Shaping a minibinder for a bacterial Fe(2+)-trafficking protein

The target is a small bacterial protein classed as a probable Fe(2+)-trafficking protein.

Target sequence: MARMIQCIKLKKEAEGLDYPPYPGELGTKIWNSISKEAWQQWTDIQTRIVNENRLNLADARARKYLQQQMESFLFDDVDVEAQATCRLQPDAFFL

Its binding site is a proline-rich loop and parts of the helices nearby. The binder has 64 residues and meets this site with two helices.

Starting binder sequence: NPHESEKIRLKRLIYEIFNRIYEIMKAILERLKASGEASPEEIERFEELIDDLAWLHAEILQNI

Predicted structure:
């Protein structure tokens, strides 16, 4: 039987993950609130980001960047790829 | 009654072990910070190790 959760990303009830993908509080949050479908969407995006930018995953800075993008995508309802293709300068914040 | 695949059960066990290690390392880091005796370089190295562990956990679970 599939475990059903309220998926924050998809904004609907959906099948949850079978195990937390990260340790600690972040892993628990994802396991409780992110569906298997939403997680697959993120892993597809992550693969593209890694390949397109040739990220070195042994580099802690690259991993921190990926985690920030993951959290933005999953929890802040941000389309990290759409923002990259539709860029607008926030002129009000650069005087 | 639904059978849980042995693969999923093993992944959950691996998560539990890595999560325990991760929490212990975080606790040690907090004690080092609170002591005031750890150098900034030592704290940075420890933080990097904790991040490495979290990433290793994710890689292992994705590839088994």
């Amino acid at each position: 039987m599939a475990r059903m959760i309220q998926c924050i990303k998809l904004k609907k009830e959906a099948e949850g993950l079978d195990y937390p993908p990260y340790p600690g509080e972040l892993g628990t949050k994802i396991w409780n609130s992110i569906s298997k479908e939403a997680w697959q969407q993120w892993t597809d995006i992550q693969t593209r980001i890694v390949n397109e930018n040739r990220l070195n995953l042994a580099d802690a800075r690259a991993r921190k960047y990926l985690q920030q993008q993951m959290e933005s995508f999953l929890f802040d309802d941000v389309d990290v790829e759409a923002q990259a293709t539709c860029r607008l300068q926030p002129d009000a914040f650069f005087l | 009654n639904p059978h849980e695949s042995e693969k999923i059960r093993l992944k959950r066990l691996i998560y539990e072990i890595f999560n325990r290690i991760y929490e212990i390392m975080k606790a040690i880091l907090e004690r080092l910070k609170a002591s005031g005796e750890a150098s900034p370089e030592e704290i940075e190295r420890f933080e990097e190790l904790i991040d490495d562990l979290a990433w290793l956990h994710a890689e292992i679970l994705q590839n088994i």

The target loop runs Asp18, Tyr19, Pro20, Pro21, Tyr22, Pro23 and Gly24, while the target's Thr28 and Arg63 lie in helices. Each mutant is made from the best binder so far, called the working design, and compared with it. All structures and outcomes here are computed predictions, unverified by measurement.

The first mutant swaps His57 to Tyr in the binder's second helix. The histidine lies against target Pro21, Tyr22 and Pro23 and hydrogen bonds to the backbone of Pro21. After this swap, the predicted affinity is much higher, and the mutant becomes the working design. Tyrosine covers the same residues but bonds to the backbone of target Pro20. Its longer reach probably suits that backbone while its ring stays against the prolines.

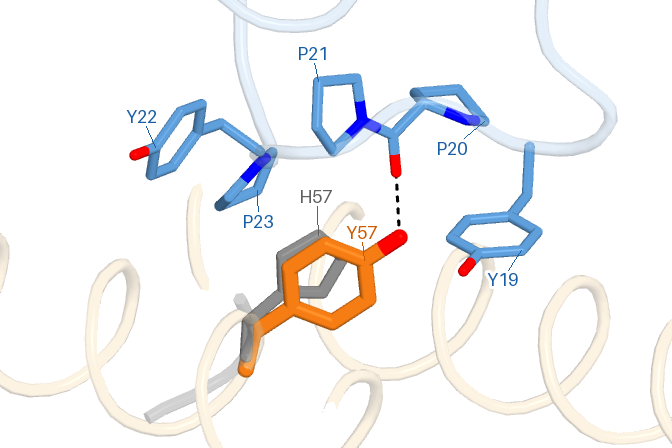
Binder His57 to Tyr, with the old side chain gray, the new one orange and target Tyr19 through Pro23 blue. Only one of the repeated predictions is pictured each time, with dashes for its possible hydrogen bonds; the text goes by what most predictions agree on, which may be fewer bonds.

The next mutant changes Asp51 to Pro in the second helix, where the aspartate forms a salt bridge with target Arg63. When proline is introduced, predicted binding is greatly weakened. The new residue makes no lasting contact with the target. Besides losing the charge pair, it lacks the backbone NH that a helix uses, so it may distort the binder.

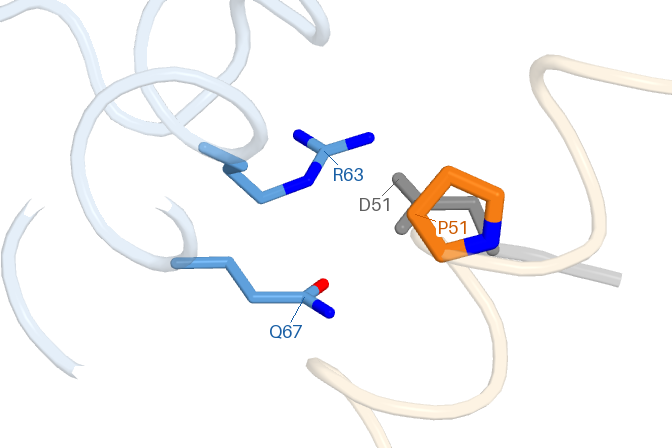
Binder Asp51 to Pro, beside target Arg63 and Gln67.

In the binder's first helix, Tyr15 to Met replaces a ring that rests on target Pro20. The modelled interface is likely far worse than that of the working design. Methionine still reaches that proline, but binder Ile8 and Arg12 lose their hold on target Asp18. A flat ring may seat this helix on the loop in a way that a flexible chain cannot.

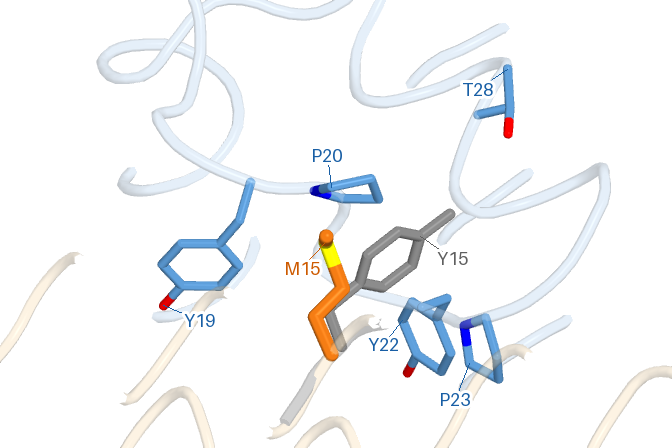
Binder Tyr15 to Met, with target Tyr19, Pro20, Tyr22, Pro23 and Thr28.

Pro2 to Leu alters the start of the binder's first helix, which has no regular contact with the target. After the swap, the predicted affinity is about the same, and the proline stays. Leucine finds no partner either, presumably because it is too far from the site.

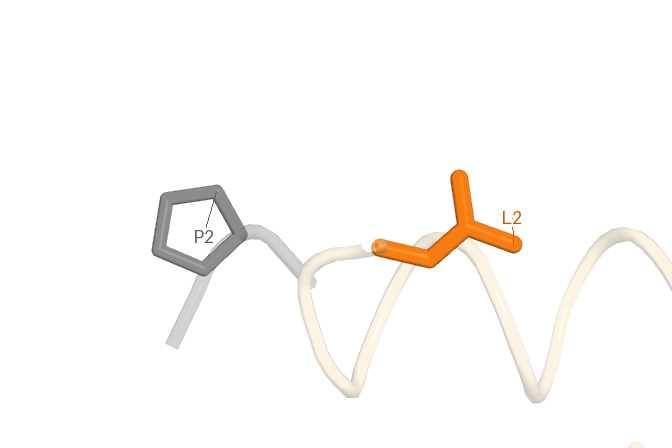
Binder Pro2 to Leu, with the old binder overlaid on the new pose and no target residue near enough to draw.

Three first-helix swaps come together in Tyr15 to Asp, Phe18 to Met and Glu23 to Arg. The tyrosine rests on target Pro20, the phenylalanine grazes target Pro23, and the glutamate brushes target Gly24 and Glu25. When these enter the working design, predicted binding is greatly weakened. The binder can no longer be placed reliably, so its contacts cannot explain the loss. A charge where a ring met proline is one possible cause.

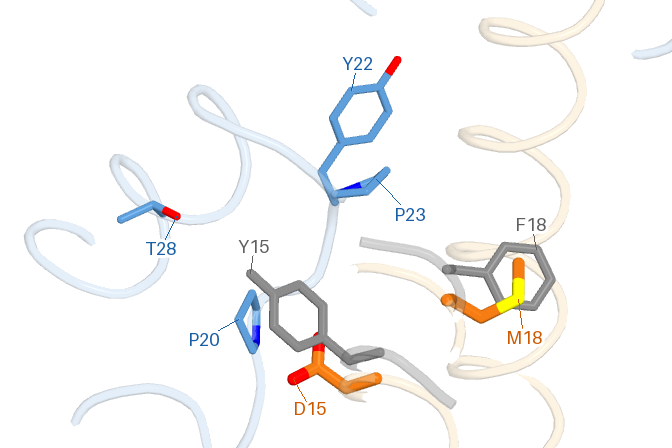
Binder Tyr15 to Asp and Phe18 to Met, with target Pro20, Tyr22, Pro23 and Thr28.

Another mutant changes binder Tyr15, Tyr57 and Leu61 all to Trp. They contact target Pro20, Pro20 through Pro23, and Tyr19, respectively. The computed interface is likely much poorer than the working design's. Yet all three keep their partners, Trp57 retains the backbone bond, and new hydrogen bonds reach target Tyr22 and Tyr19. The contacts do not account for the result, though three bulky rings may crowd one short loop.

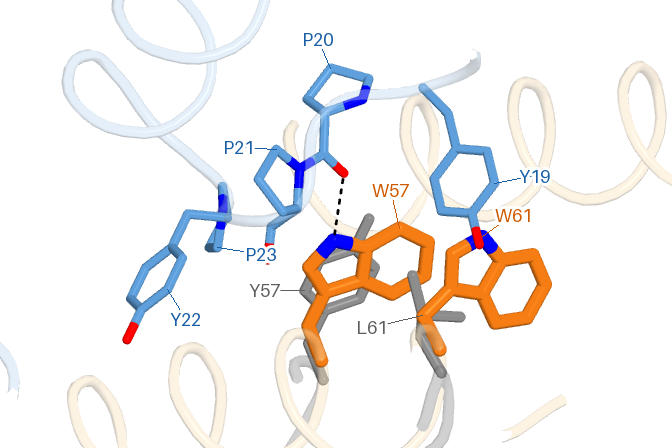
Binder Tyr57 to Trp and Leu61 to Trp, with target Tyr19 through Pro23.

Binder Glu23 to Leu, Asp51 to Leu and Glu59 to Arg replace three acids. The aspartate pairs with target Arg63, while the glutamates only skim target Gly24, Glu25 and Leu57. After these swaps, the expected affinity is about the same, and none is kept. Leu51 leans on target Lys64, binder Ala54 gains target Tyr22, and the other two new residues touch little or nothing. The salt bridge at position 51 thus seems replaceable, which supports helix distortion as the trouble with proline.

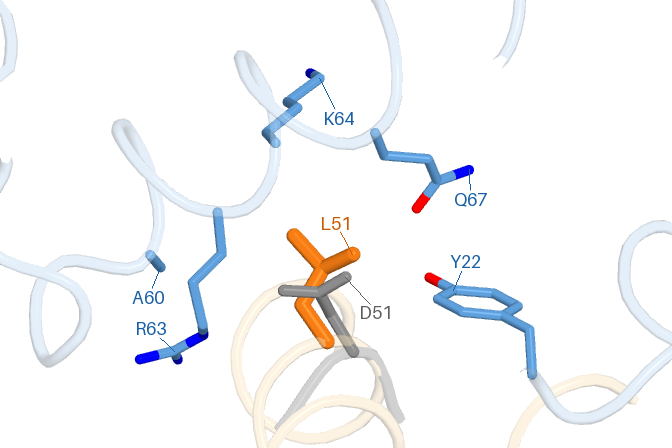
Binder Asp51 to Leu, with target Tyr22, Ala60, Arg63, Lys64 and Gln67.

Asn19 to Tyr changes a first-helix binder residue that hydrogen bonds to the backbone of target Gly24. With this swap in the working design, modelled binding is much weaker. The tyrosine finds no stable partner, and the binder loses its contacts with target Asp18 and the one between its Leu61 and target Tyr19, although others form. The small amide probably sets an alignment that the large ring upsets.

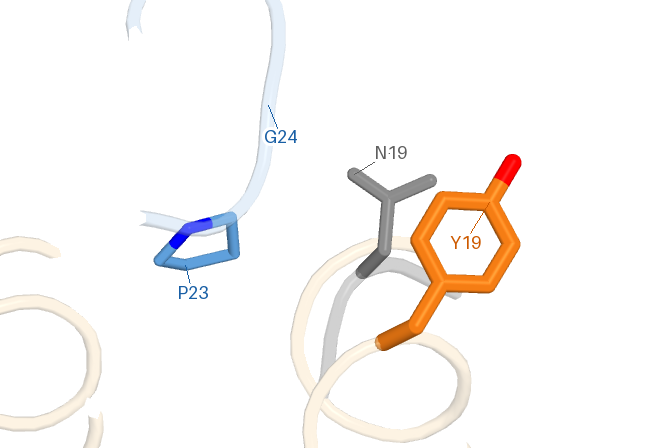
Binder Asn19 to Tyr, beside target Pro23 and Gly24.

The next mutant combines Lys11 to Phe, Asp52 to Ala and Tyr57 to Phe. The lysine, in the first helix, lies on target Tyr19, the aspartate pairs with target Arg63, and the tyrosine bonds to target Pro20. The predicted interface is likely far worse than before. Phe11 keeps its partner, but Ala52 hardly reaches the arginine, and Phe57 loses both the backbone bond and target Pro21. Either polar loss could contribute.

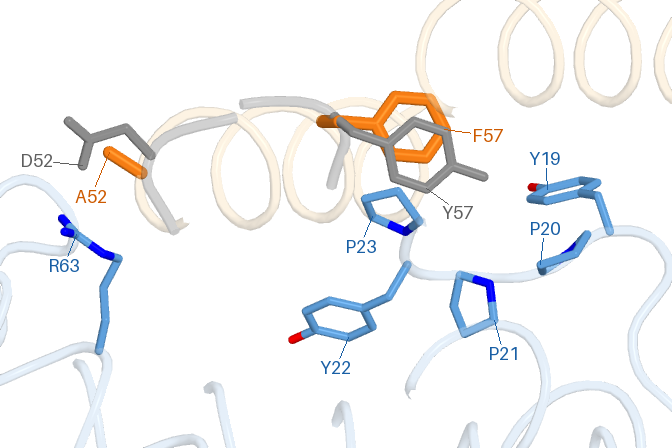
Binder Tyr57 to Phe and Asp52 to Ala, with target Tyr19 through Pro23 and Arg63.

Arg12 to Phe, in the binder's first helix, replaces a hydrogen bond donor to the backbone of target Asp18. After the swap, the predicted affinity is lower. Phenylalanine touches target Asp18, Tyr19, Pro20 and Trp31, but this broader packing apparently does not repay the lost bond.

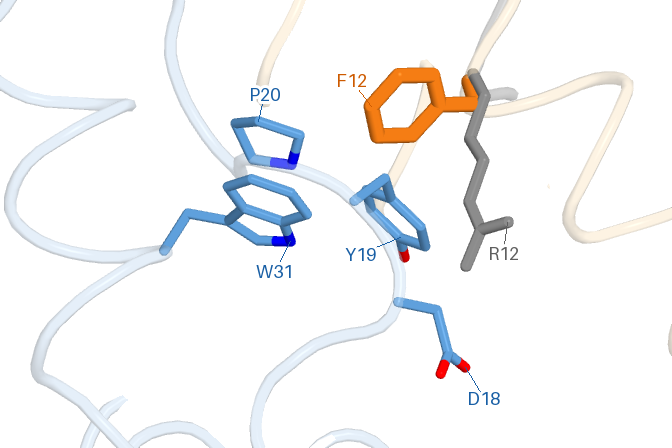
Binder Arg12 to Phe, with target Asp18, Tyr19, Pro20 and Trp31.

Along the binder's second helix, Asp52 to Tyr, Ala54 to Val and Ala58 to Phe alter the partners of target Arg63, Pro23 and Tyr22, respectively. When they are introduced, predicted binding is essentially unchanged, and the working design stands. Tyr52 only grazes the arginine, Val54 adds target Tyr22, and Phe58 rests on that same ring. Extra nonpolar packing may offset the missing salt bridge.

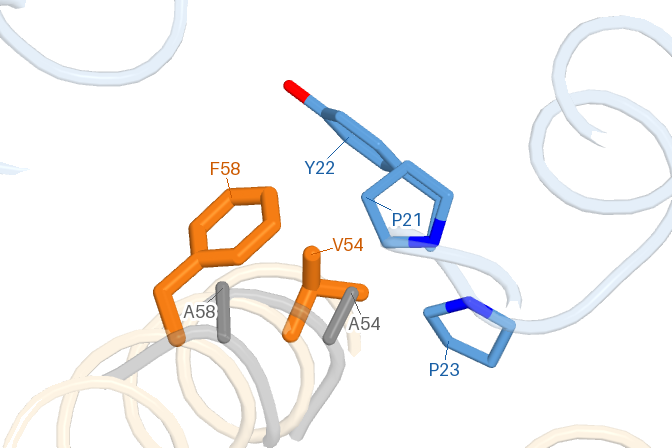
Binder Ala54 to Val and Ala58 to Phe, with target Pro21, Tyr22 and Pro23.

Lys11 to Arg, Asp51 to Leu and Trp55 to Lys span both binder helices. The lysine lies on target Tyr19, the aspartate pairs with target Arg63, and the tryptophan covers target Arg63 and Leu66. The modelled interface is likely far worse than that of the working design. Arg11 keeps its partner, Leu51 meets target Ala60 and Lys64, and Lys55 retains only the arginine. Binder Tyr15 gains a bond to target Thr28, but contacts with target Asp18 disappear. Repulsion between Lys55 and target Arg63 is plausible, though not isolated here.

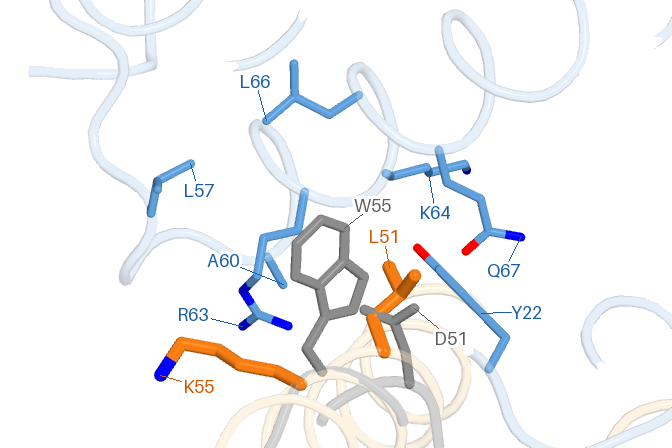
Binder Trp55 to Lys and Asp51 to Leu, with target residues including Ala60, Arg63, Lys64 and Leu66.

Binder Tyr22 to His, Asp52 to Asn and Ala58 to Val also span both helices. The tyrosine covers target Pro23 and Gly24, the aspartate pairs with target Arg63, and the alanine touches the target's own Tyr22. After these swaps, the predicted affinity is higher, and all three join the working design. His22 and Val58 keep the same partners, Asn52 hydrogen bonds to the arginine, and binder Lys11 gains a hydrogen bond to target Tyr19. The fit may be closer overall, but no single swap can take the credit.

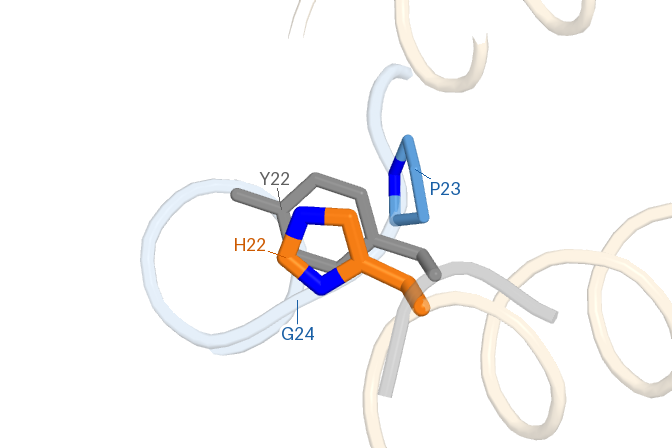
Binder Tyr22 to His, beside target Pro23 and Gly24.

Val58 to Leu lengthens the binder side chain resting on target Tyr22. When leucine is introduced, predicted binding is weakened. It touches the same ring, so the contacts offer no explanation. Shape may matter more than size, since phenylalanine was tolerated here alongside other swaps.

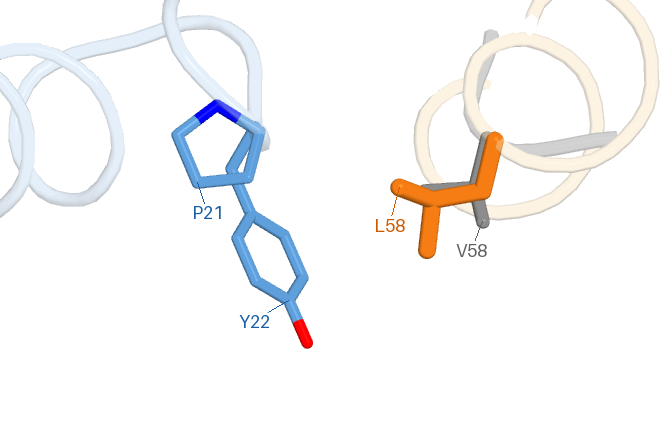
Binder Val58 to Leu, beside target Pro21 and Tyr22.

His22 to Ala changes the binder residue covering target Pro23 and Gly24. The computed interface is likely much worse than the working design's. Alanine holds neither residue, which suggests that a methyl group is too short to reach this end of the loop.

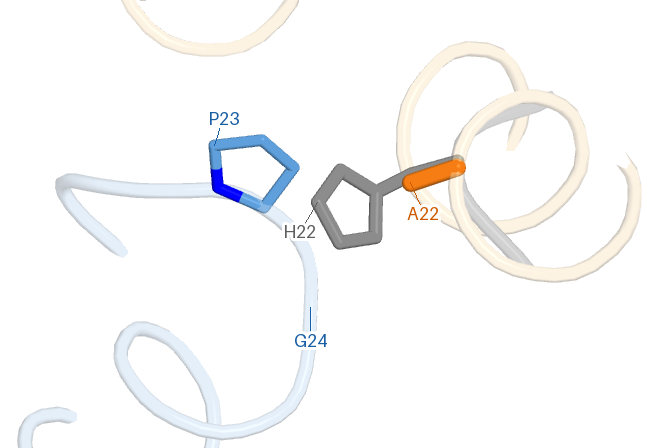
Binder His22 to Ala, beside target Pro23 and Gly24.

Binder Lys11 to Asn, Asn52 to Phe and Tyr57 to Asn replace residues that hydrogen bond to target Tyr19, Arg63 and Pro20, respectively. After the swaps, the expected affinity is far lower. No dependable arrangement of the complex emerges, so the new contacts are unknown. Disturbing several anchors at once probably leaves too little to locate the binder.

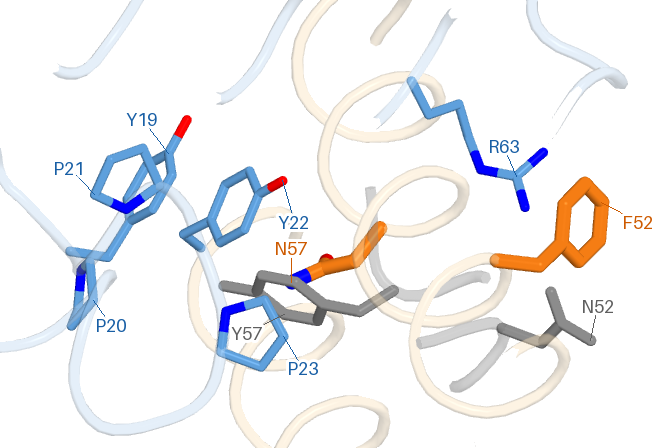
Binder Tyr57 to Asn and Asn52 to Phe, with target Tyr19 through Pro23 and Arg63.

Another mutant joins His22 to Tyr and Asn52 to Asp with Ile64 to Val at the binder's tail. The histidine covers target Pro23 and Gly24, the asparagine bonds to target Arg63, and the isoleucine has no consistent partner. With these in the working design, predicted binding is greatly weakened. Tyrosine covers the same residues, the salt bridge returns and Val64 stays free, so the contacts leave the drop unexplained. It suggests that His22, Asn52 or both matter when Val58 is present, although the tail swap cannot be excluded.

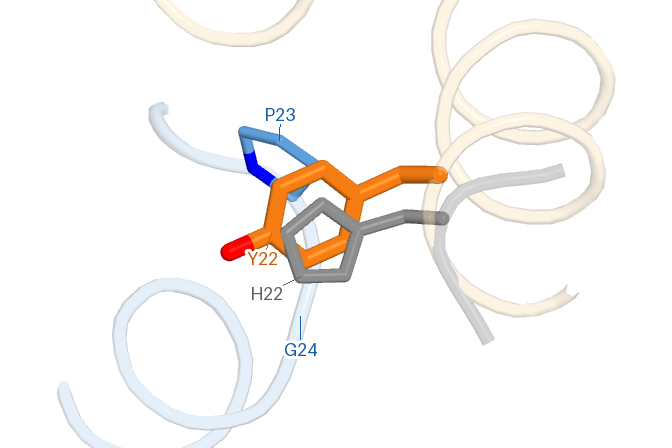
Binder His22 to Tyr, beside target Pro23 and Gly24.

Asn52 to Leu exchanges the binder amide bonded to target Arg63 for a nonpolar group of similar size. The modelled interface is likely worse than that of the working design. Leucine lies against the arginine without a hydrogen bond, and binder Lys11 loses its bond to target Tyr19. New packing elsewhere along the second helix apparently fails to compensate.

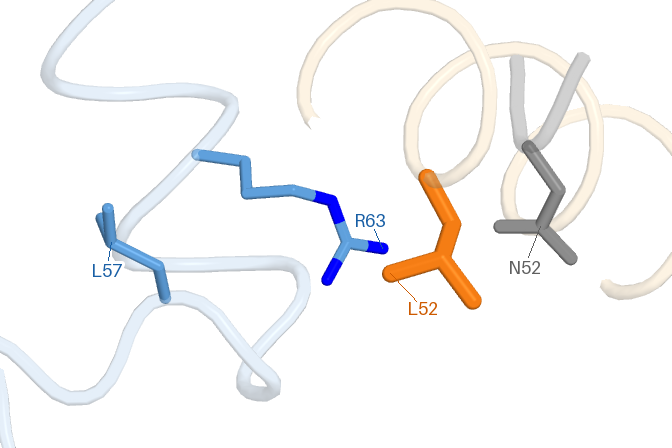
Binder Asn52 to Leu, beside target Leu57 and Arg63.

Lys11 to Arg, this time alone, alters a binder residue that both lies on and hydrogen bonds to target Tyr19. After the swap, the predicted affinity is much lower. Arginine keeps the packing but not the bond, and binder His22 slips off target Gly24. Since the charge is unchanged, geometry is the likely cause, and it may also have figured in the earlier mutant carrying Arg11.

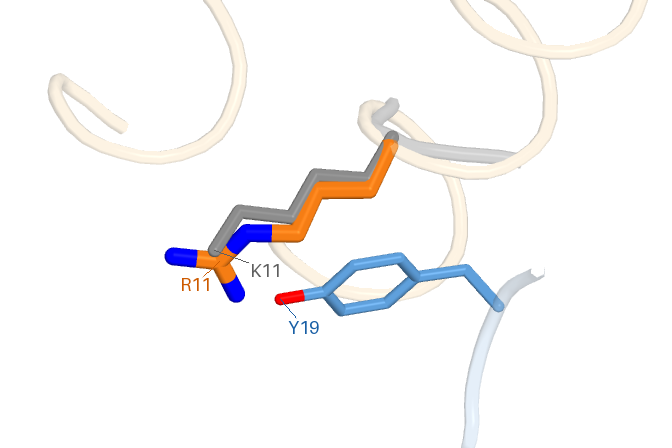
Binder Lys11 to Arg, beside target Tyr19.

The best design overall carries His57 to Tyr, Tyr22 to His, Asp52 to Asn and Ala58 to Val. It is predicted to bind far better than the starting binder, and its interface is modelled with confidence.

Final binder sequence: NPHESEKIRLKRLIYEIFNRIHEIMKAILERLKASGEASPEEIERFEELIDNLAWLYVEILQNI

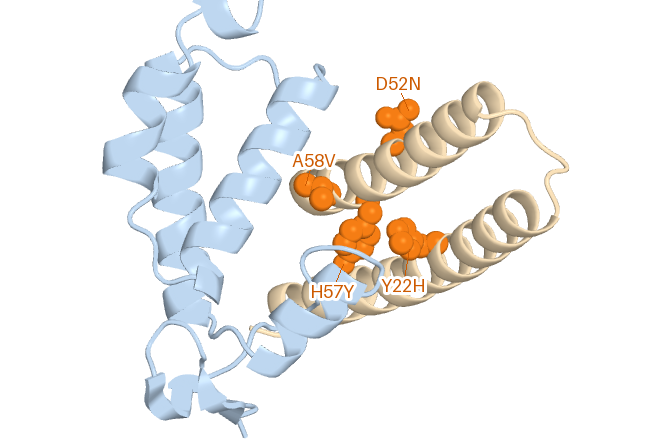
The final complex, with the target pale blue, the binder pale orange and side chains that differ from the start as orange spheres.

Against this target, the predictions favor a binder that lays rings on the loop's prolines and hydrogen bonds to its backbone. Binder Tyr57 does both and gives the clearest single gain. Binder Tyr15 and His22 cover target Pro20 and Pro23, while binder Arg12 and Asn19 bond to the backbone at target Asp18 and Gly24. Lysine is preferred at binder position 11, facing target Tyr19, and a neutral amide at 52 joins binder Trp55 at target Arg63. Aliphatic binder residues Ile8, Ala54, Val58 and Leu61 complete the packing along the loop.

The predictions disfavor proline within the second helix, removing the rings at binder positions 15 and 22, leucine in place of valine at 58, and trading the hydrogen bonds at 12, 19 or 52 for bulk or nonpolar contact alone. They also disfavor loading the loop-facing surface with tryptophans. What they reward is side chains sized to the loop, with polar groups that reach their partners.